# Side-chain preferences of a minibinder against a DUF771 domain-containing protein

A tryptophan on a strand of the target, a DUF771 domain-containing protein, is the most distinctive residue of the site considered here. Its indole ring offers both a broad nonpolar face and a hydrogen-bond donor to the binder, a three-helix protein of 91 residues. All structures are computed, and every effect on binding is a judgement drawn from a predicted interface rather than a measurement.

Target sequence: MEITLTEQDLLSLAKQVAPLISPAKPDQDWAKLEDIRADLFAGKAKSWIRLYIFDRFPEVQIENGHQGAWVVGAHGQGSVTKIYLPYAREWMHERHNDIDWTAKMP

Starting binder sequence: SPEERRIKGLEGLFEAAKILMAAAEKSPHVKEKAKARKLFNLIEKNMNDLLAIRKQDSPKARKEKKYLADVIGKLLFLFLDQILKIMKLDQ

Predicted starting complex, target first:
Amino acid sequence: MEITLTEQDLLSLAKQVAPLISPAKPDQDWAKLEDIRADLFAGKAKSWIRLYIFDRFPEVQIENGHQGAWVVGAHGQGSVTKIYLPYAREWMHERHNDIDWTAKMP
Amino acid sequence: SPEERRIKGLEGLFEAAKILMAAAEKSPHVKEKAKARKLFNLIEKNMNDLLAIRKQDSPKARKEKKYLADVIGKLLFLFLDQILKIMKLDQ
Repeated sequence: MEITLTEQDLLSLAKQVAPLISPAKPDQDWAKLEDIRADLFAGKAKSWIRLYIFDRFPEVQIENGHQGAWVVGAHGQGSVTKIYLPYAREWMHERHNDIDWTAKMP
Repeated sequence: SPEERRIKGLEGLFEAAKILMAAAEKSPHVKEKAKARKLFNLIEKNMNDLLAIRKQDSPKARKEKKYLADVIGKLLFLFLDQILKIMKLDQ
């Protein structure tokens, strides 16, 4: 890069970011995928959910830019997949019959 | 207000993201900068959506502003992680 950005510049930015995106109180609207599998996804394995829900219905992934999306990090490194519960519950209420719940992992 | 303080903070971080994206566009690593650009464009879209409803005060609007702020924050982490990857490749 012609403009040199140092590790110190990124560290300074990270220090500014952390308090703005990590609220002081627990966030009840977001859940880890592991914590909600039983309640929302019939207890399916995380790999099953990624393949037959997140990949099959790409509009649910926030990274694809659709309004009302509810999954961040569907295939993220370090396994931090986060679910926005209000929109996930709405989508499941409307679309659960479109999921092939009998599908098997390849 | 706490909501307004958060929005102002996100605006400042978005200005920093613009500078980082401009620097990343100079990288020869085409696939990696395309990933950063996709994340940047998503941050921009969600910022624009947040700012469009900034003055609305209904319970529905407050909930949507929280969702959008949460999304922008999570996308910013992914974006900064991608910027760091590009910097390491350029070394």

Initially, the binder's third helix lies across that tryptophan, Trp30, and extends along the target's N-terminal helical region, which the first helix also meets. The second helix touches target Glu63. Edits always refer to binder residues, and each variant is made from, and compared with, the best design so far.

(1) Lys45Leu/Gly73Lys appears detrimental to predicted binding. In the binder's second helix, Leu45 settles against target Gly65, while Lys73 in the third reaches target Leu20 and Ile21 and hydrogen-bonds to the Leu20 backbone. The salt bridge from binder Lys26 to target Glu2 is lost, which may offset these gains, although neither edit can be singled out. The starting design is retained.

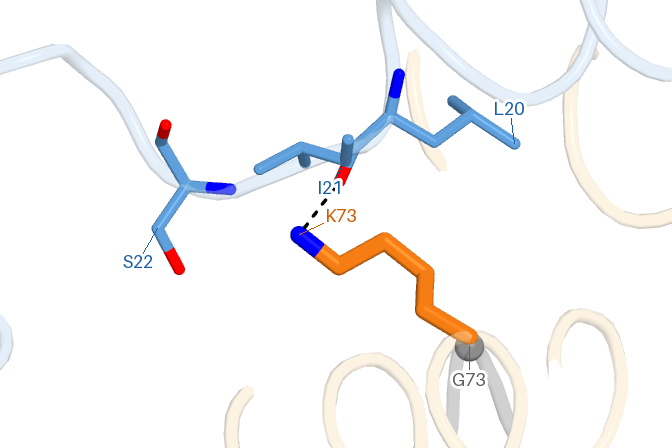
Gly73Lys beside target Leu20, Ile21 and Ser22, with the old side chain in gray, the new one in orange and target residues in blue. These views use one predicted model apiece and draw its polar contacts as dashes; a bond that most other predictions lack is treated as absent in the text.

(2) For binding to the target, Asp70Asn/Leu80Val is predicted to be strongly detrimental. Binder Asp70, in the third helix, rests on target Trp30 and hydrogen-bonds to it, whereas asparagine lies against target Tyr84 instead. Binder Val80 gains contact with target Leu13, but binder Val71 leaves the tryptophan and salt bridges to target Glu2 and Asp27 disappear. Disruption around the tryptophan is a plausible cause, and both edits are discarded.

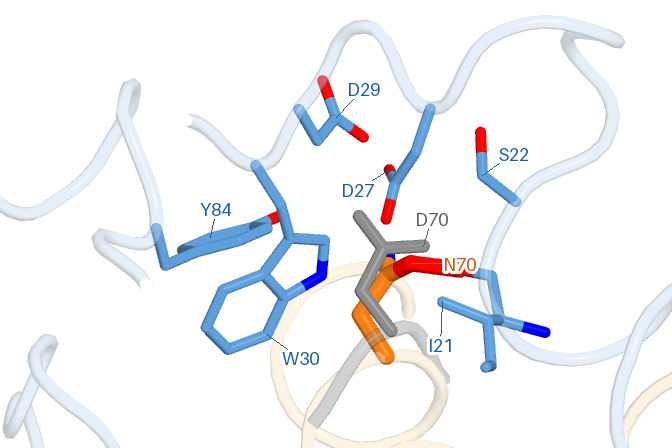
Asp70Asn among target Asp27, Asp29, Trp30 and Tyr84.

(3) With Lys74Met/Leu78Lys, predicted binding moves upward. In the binder's third helix, Met74 keeps the contact with target Trp30 and adds target Val72, a nonpolar setting that probably suits methionine better than a charged lysine. Binder Lys78 hydrogen-bonds to target Ser79, where leucine only grazed target Val72. Either edit could be responsible, and both are carried forward.

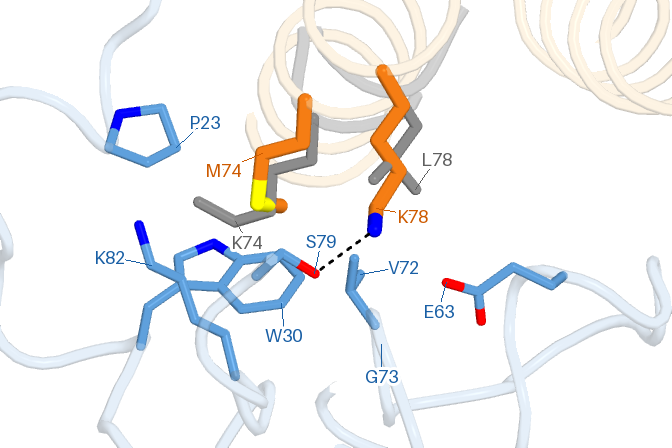
Lys74Met/Leu78Lys with target Trp30, Glu63, Val72 and Ser79.

(4) Leu10Phe/Lys88Arg appears inconsequential for modelled binding. In the binder's first helix, Phe10 covers target Leu20 as leucine did. Near the end of the third, Arg88 forms a salt bridge with target Glu7, perhaps too exposed to solvent to contribute much. Neither edit is kept.

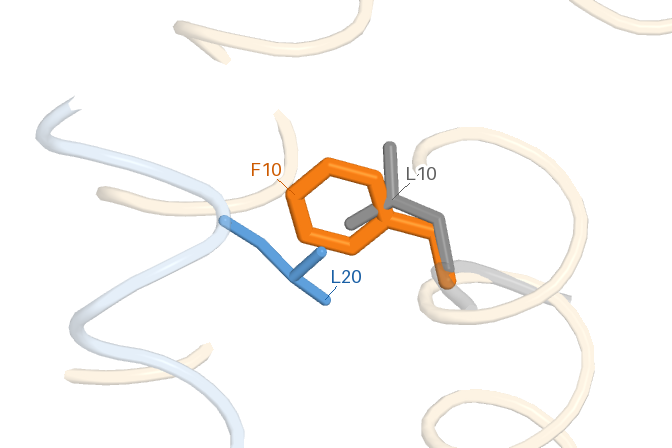
Leu10Phe next to target Leu20.

(5) For binding to the target, Leu13Ile/Leu42His is computed to be detrimental. Binder Leu13, in the first helix, spans target Gln16, Val17 and Leu20, and the β-branched isoleucine no longer reaches the last of these. Binder His42, in the second helix, adds a hydrogen bond to the backbone of target Glu63 and contacts with target Asn64 and Gly65. Poorer packing at position 13 may outweigh those additions, but the effects are not separated, and the pair is dropped.

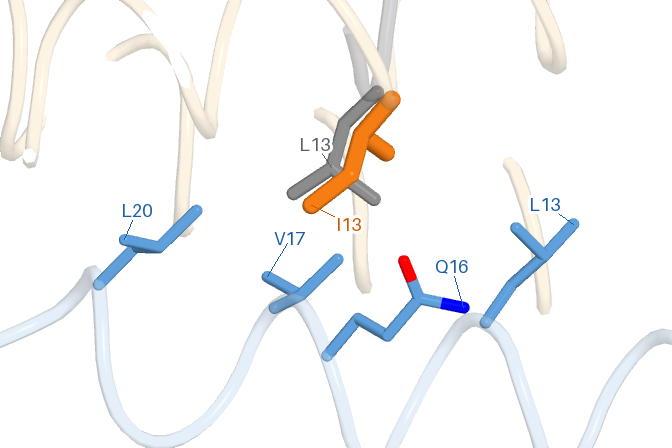
Leu13Ile facing target Gln16, Val17 and Leu20.

(6) With Leu13Lys/Glu64Asp, the predicted direction of binding is downward. Binder Lys13 retains target Gln16 but gives up the nonpolar Val17 and Leu20. In the binder's third helix, Asp64 is a methylene shorter than glutamate and loses the hydrogen bond to target Tyr87. Either loss could account for the decline, and the best design so far stands.

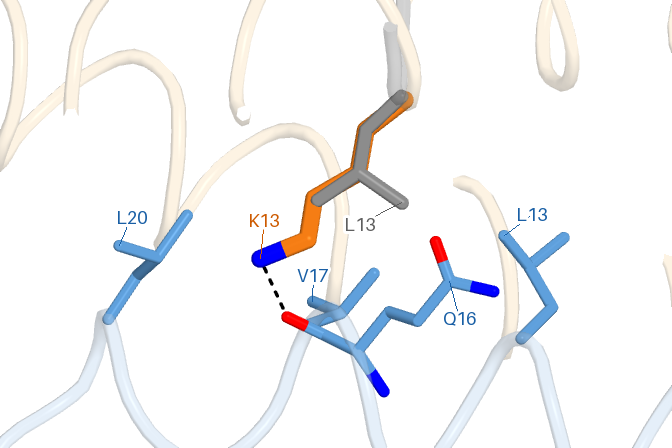
Leu13Lys facing target Gln16, Val17 and Leu20.

(7) Arg6Trp appears to leave predicted binding about the same. Arginine, early in the binder's first helix, lies against target Leu20 and hydrogen-bonds to its backbone, whereas tryptophan scarcely meets it. These interactions therefore seem dispensable, although arginine stays in the design.

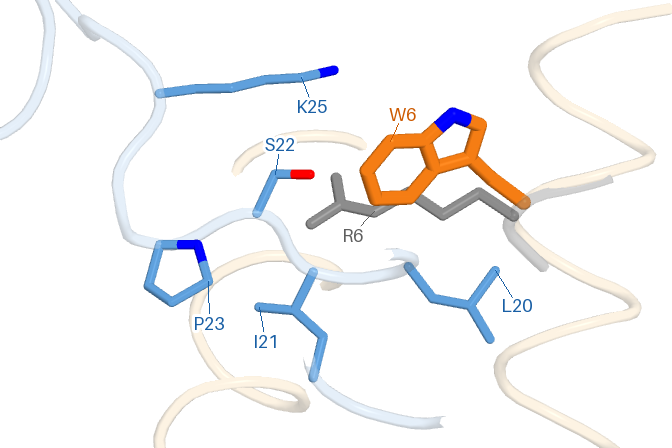
Arg6Trp near target Leu20, Ile21, Ser22 and Pro23.

(8) For binding to the target, Leu42Ala is predicted to be beneficial. Alanine still touches target Glu63, and binder Leu39 now joins it there, while binder Lys38 contacts target Asn64 and hydrogen-bonds to it. The smaller side chain presumably lets the second helix sit closer, so that its neighbours can engage. The edit is carried forward.

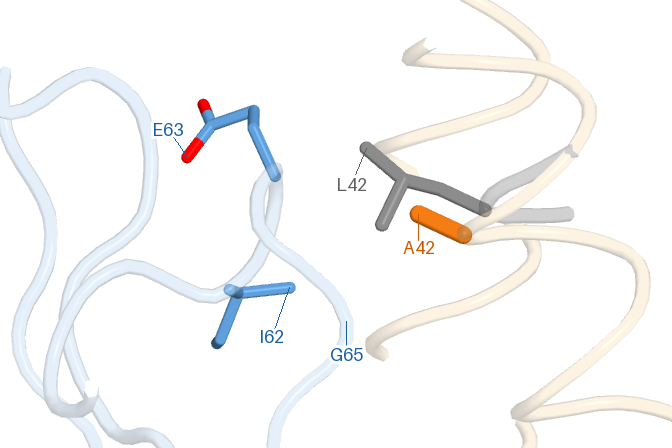
Leu42Ala opposite target Ile62, Glu63 and Gly65.

(9) Lys45Phe/Leu84Glu moves computed binding upward. Binder Phe45 gives up lysine's hydrogen bond to target Gln67 and lays its ring along the target loop of Gly65, His66 and Gln67. Binder position 84, in the third helix, leaves target Glu7 and Leu10 for target Leu11 and a salt bridge with target Lys15. The pose also shifts, taking binder Arg6 and Leu10 from target Leu20 to Ile21. The gain may reflect either edit or the rearrangement as a whole, and both edits are adopted.

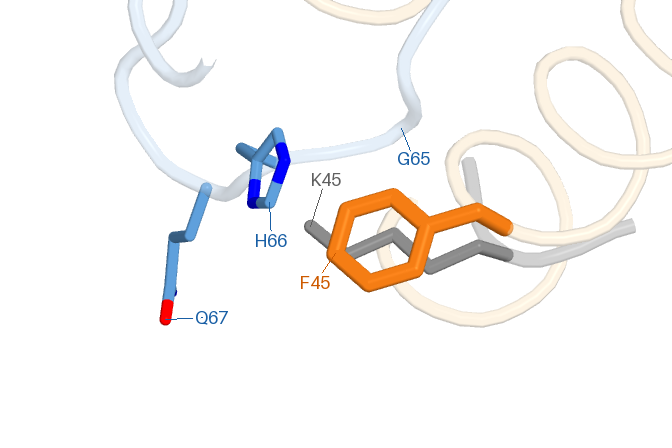
Lys45Phe alongside target Gly65, His66 and Gln67.

(10) Arg6Lys/Phe77Ile appears inconsequential for predicted binding. Binder Lys6 stays against target Ile21 but lacks arginine's hydrogen bond to its backbone. In the binder's third helix, Phe77 covers target Ala18 and Pro19, while isoleucine only brushes Ala18. Neither lost interaction seems essential, and the variant is set aside.

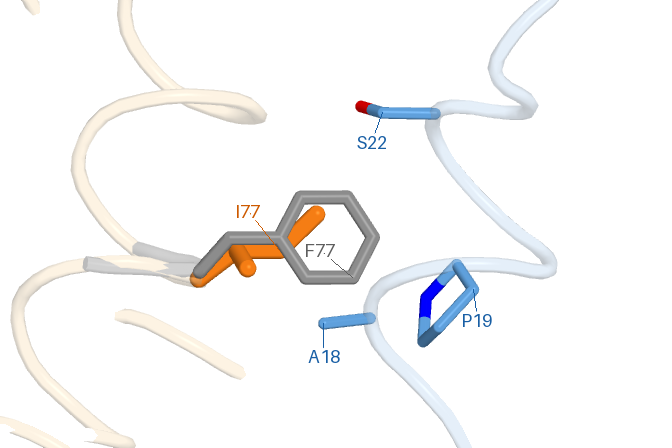
Phe77Ile near target Ala18, Pro19 and Ser22.

(11) For binding to the target, Ala16Val is modelled as neutral. Both side chains meet target Leu10 from the first helix, but with valine present, binder Leu20 loses its contact with that residue. The added bulk may merely redistribute the packing, and alanine is retained.

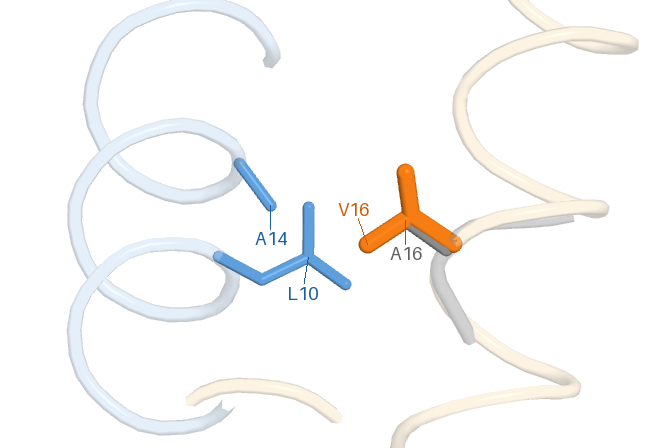
Ala16Val beside target Leu10 and Ala14.

(12) With Gly9Ala/Phe77Gln, predicted binding moves in neither direction. Binder Ala9 brings a methyl group from the first helix onto target Ile21. Binder Gln77 preserves the contacts with target Ala18 and Pro19 and adds a hydrogen bond to target Ser22. The contacts do not explain why these additions bring no gain, and neither edit is kept.

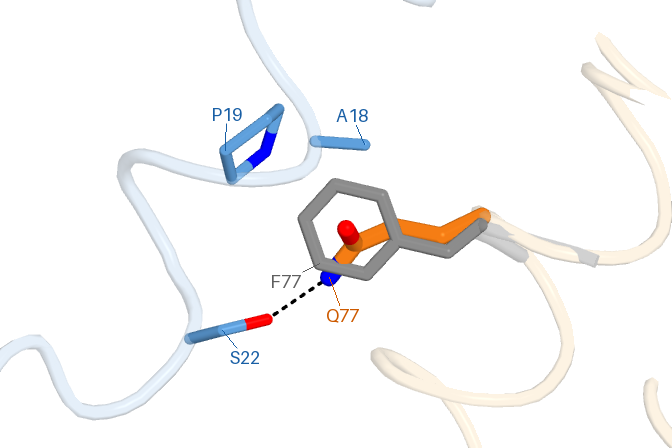
Phe77Gln with target Ala18, Pro19 and Ser22.

(13) Lys38Asp/Met87Ser appears detrimental to computed binding. In the binder's second helix, Asp38 loses the hydrogen bond to target Asn64 and brings a negative charge near target Glu63. In the third, Met87 nestles among target Ile3, Glu7, Gln8 and Leu11, a surface that the small, polar serine hardly reaches. Both changes are plausibly unfavourable, and both are rejected.

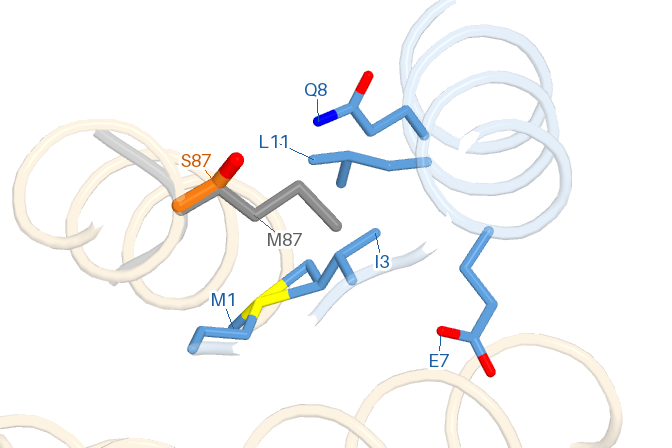
Met87Ser among target Ile3, Glu7, Gln8 and Leu11.

(14) For binding to the target, Phe77Gln alone is predicted to be neutral. Here the glutamine only skims target Ala18, Pro19 and Ser22, without the hydrogen bond seen in variant 12. That bond thus seems unreliable, and the packing of the aromatic ring seems to add little. The best design so far is unchanged.

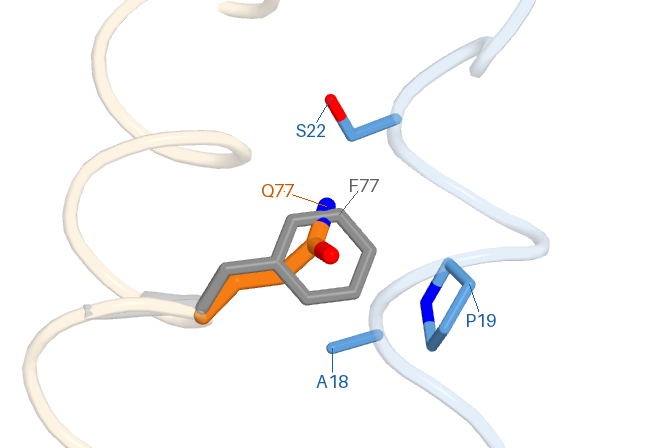
Phe77Gln beside target Ala18, Pro19 and Ser22.

(15) Lys78Val/Leu80Trp sends predicted binding sharply downward. Binder Lys78 by now forms a salt bridge with target Glu63, whereas valine makes no lasting contact, and binder Leu39 also parts from that glutamate. Binder Trp80 keeps leucine's contacts with target Leu11, Ala14 and Lys15 and extends to Ala18. The lost charge pair, crowding by the indole, or both may be responsible, and the edits are discarded.

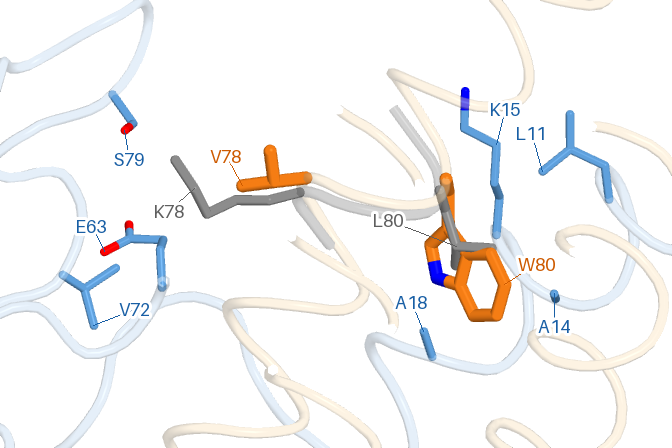
Lys78Val/Leu80Trp with target Leu11, Ala14, Lys15, Ala18 and Glu63.

(16) Asp70Ile/Phe77Ile appears detrimental to modelled binding. Binder Ile70 removes a negative charge near target Asp27 and still rests on target Trp30, but cannot hydrogen-bond to it. The pose shifts, with binder Ile77 moving onto target Ala14 and Val17, and binder Arg6 and Leu10 returning from target Ile21 to Leu20. Because Phe77Ile is tolerated in variant 10, suspicion falls on the loss of aspartate, consistent with variant 2. Neither edit is adopted.

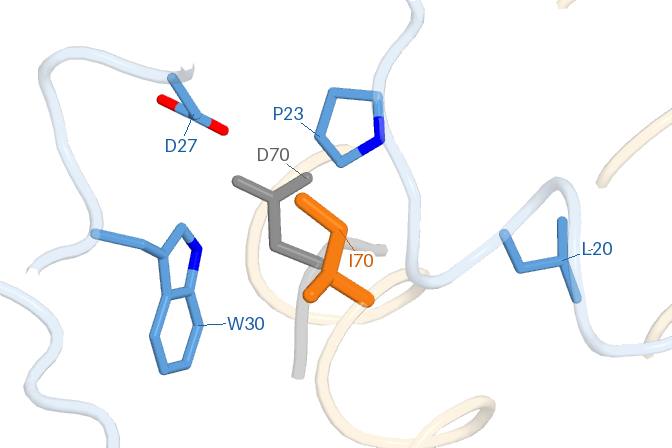
Asp70Ile near target Asp27 and Trp30.

(17) For binding to the target, Phe45Ala/Tyr67Leu is predicted to be strongly detrimental. Binder Tyr67, in the third helix, lies against target Tyr84 and Tyr87 and hydrogen-bonds to the backbone of target Ala69, while binder Phe45 covers the target's Gly65 to Gln67 loop. Neither replacement holds a consistent contact. The pose shifts, and the second helix loses interactions with target Glu63 and Asn64. At least one of the two rings probably anchors the binder, and both are retained.

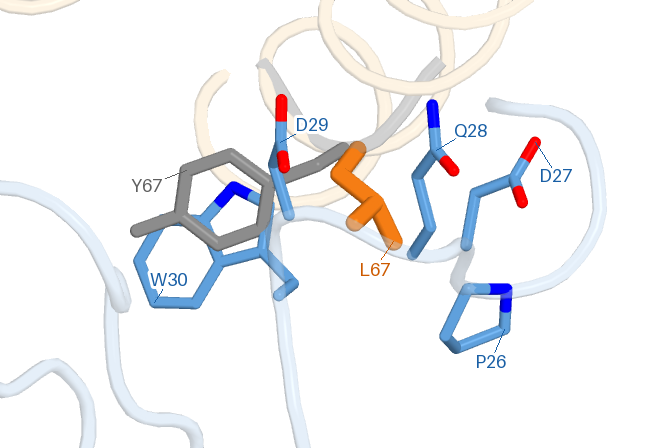
Tyr67Leu, with the old binder laid onto the new pose, near target Asp27, Gln28, Asp29 and Trp30.

The best design overall is variant 9, which carries Leu42Ala/Lys45Phe/Lys74Met/Leu78Lys/Leu84Glu. It is predicted to bind far better than the starting design, and its interface is modelled with confidence.

Final binder sequence: SPEERRIKGLEGLFEAAKILMAAAEKSPHVKEKAKARKLFNAIEFNMNDLLAIRKQDSPKARKEKKYLADVIGMLLFKFLDQIEKIMKLDQ

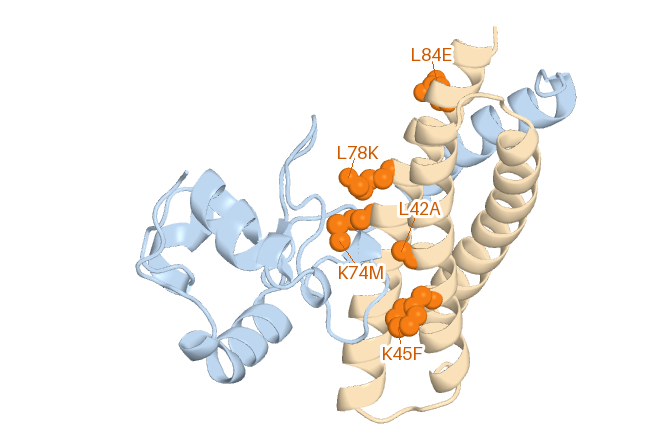
The whole final complex, with the target in pale blue, the binder in pale orange and the side chains that differ from the start as orange spheres.

Taken together, the predictions favour a binder whose third helix surrounds target Trp30 with a hydrogen-bonding aspartate at position 70 and nonpolar Val71 and Met74, while its Tyr67 meets the target's tyrosines. They favour complementary charges further along that helix, with binder Lys78 facing target Glu63 and binder Glu84 facing target Lys15. On the second helix, a small residue at 42 is preferred, accompanied by lysine at 38 and an aromatic ring at 45. Against the target's N-terminal helix, the preference is for nonpolar side chains such as binder Leu13, Leu80 and Met87. Only the benefit of alanine at 42 is isolated, and the other preferences are inferred from paired edits and modelled contacts.

Binder positions 6 and 77 tolerate the replacements tried, and extra contacts at 9 or 88 bring no evident gain. The predictions disfavour variants that give up the hydrogen bond to target Trp30, remove the rings at binder positions 45 and 67 together, replace the lysines facing target Glu63, or put polar side chains at binder positions 13 or 87.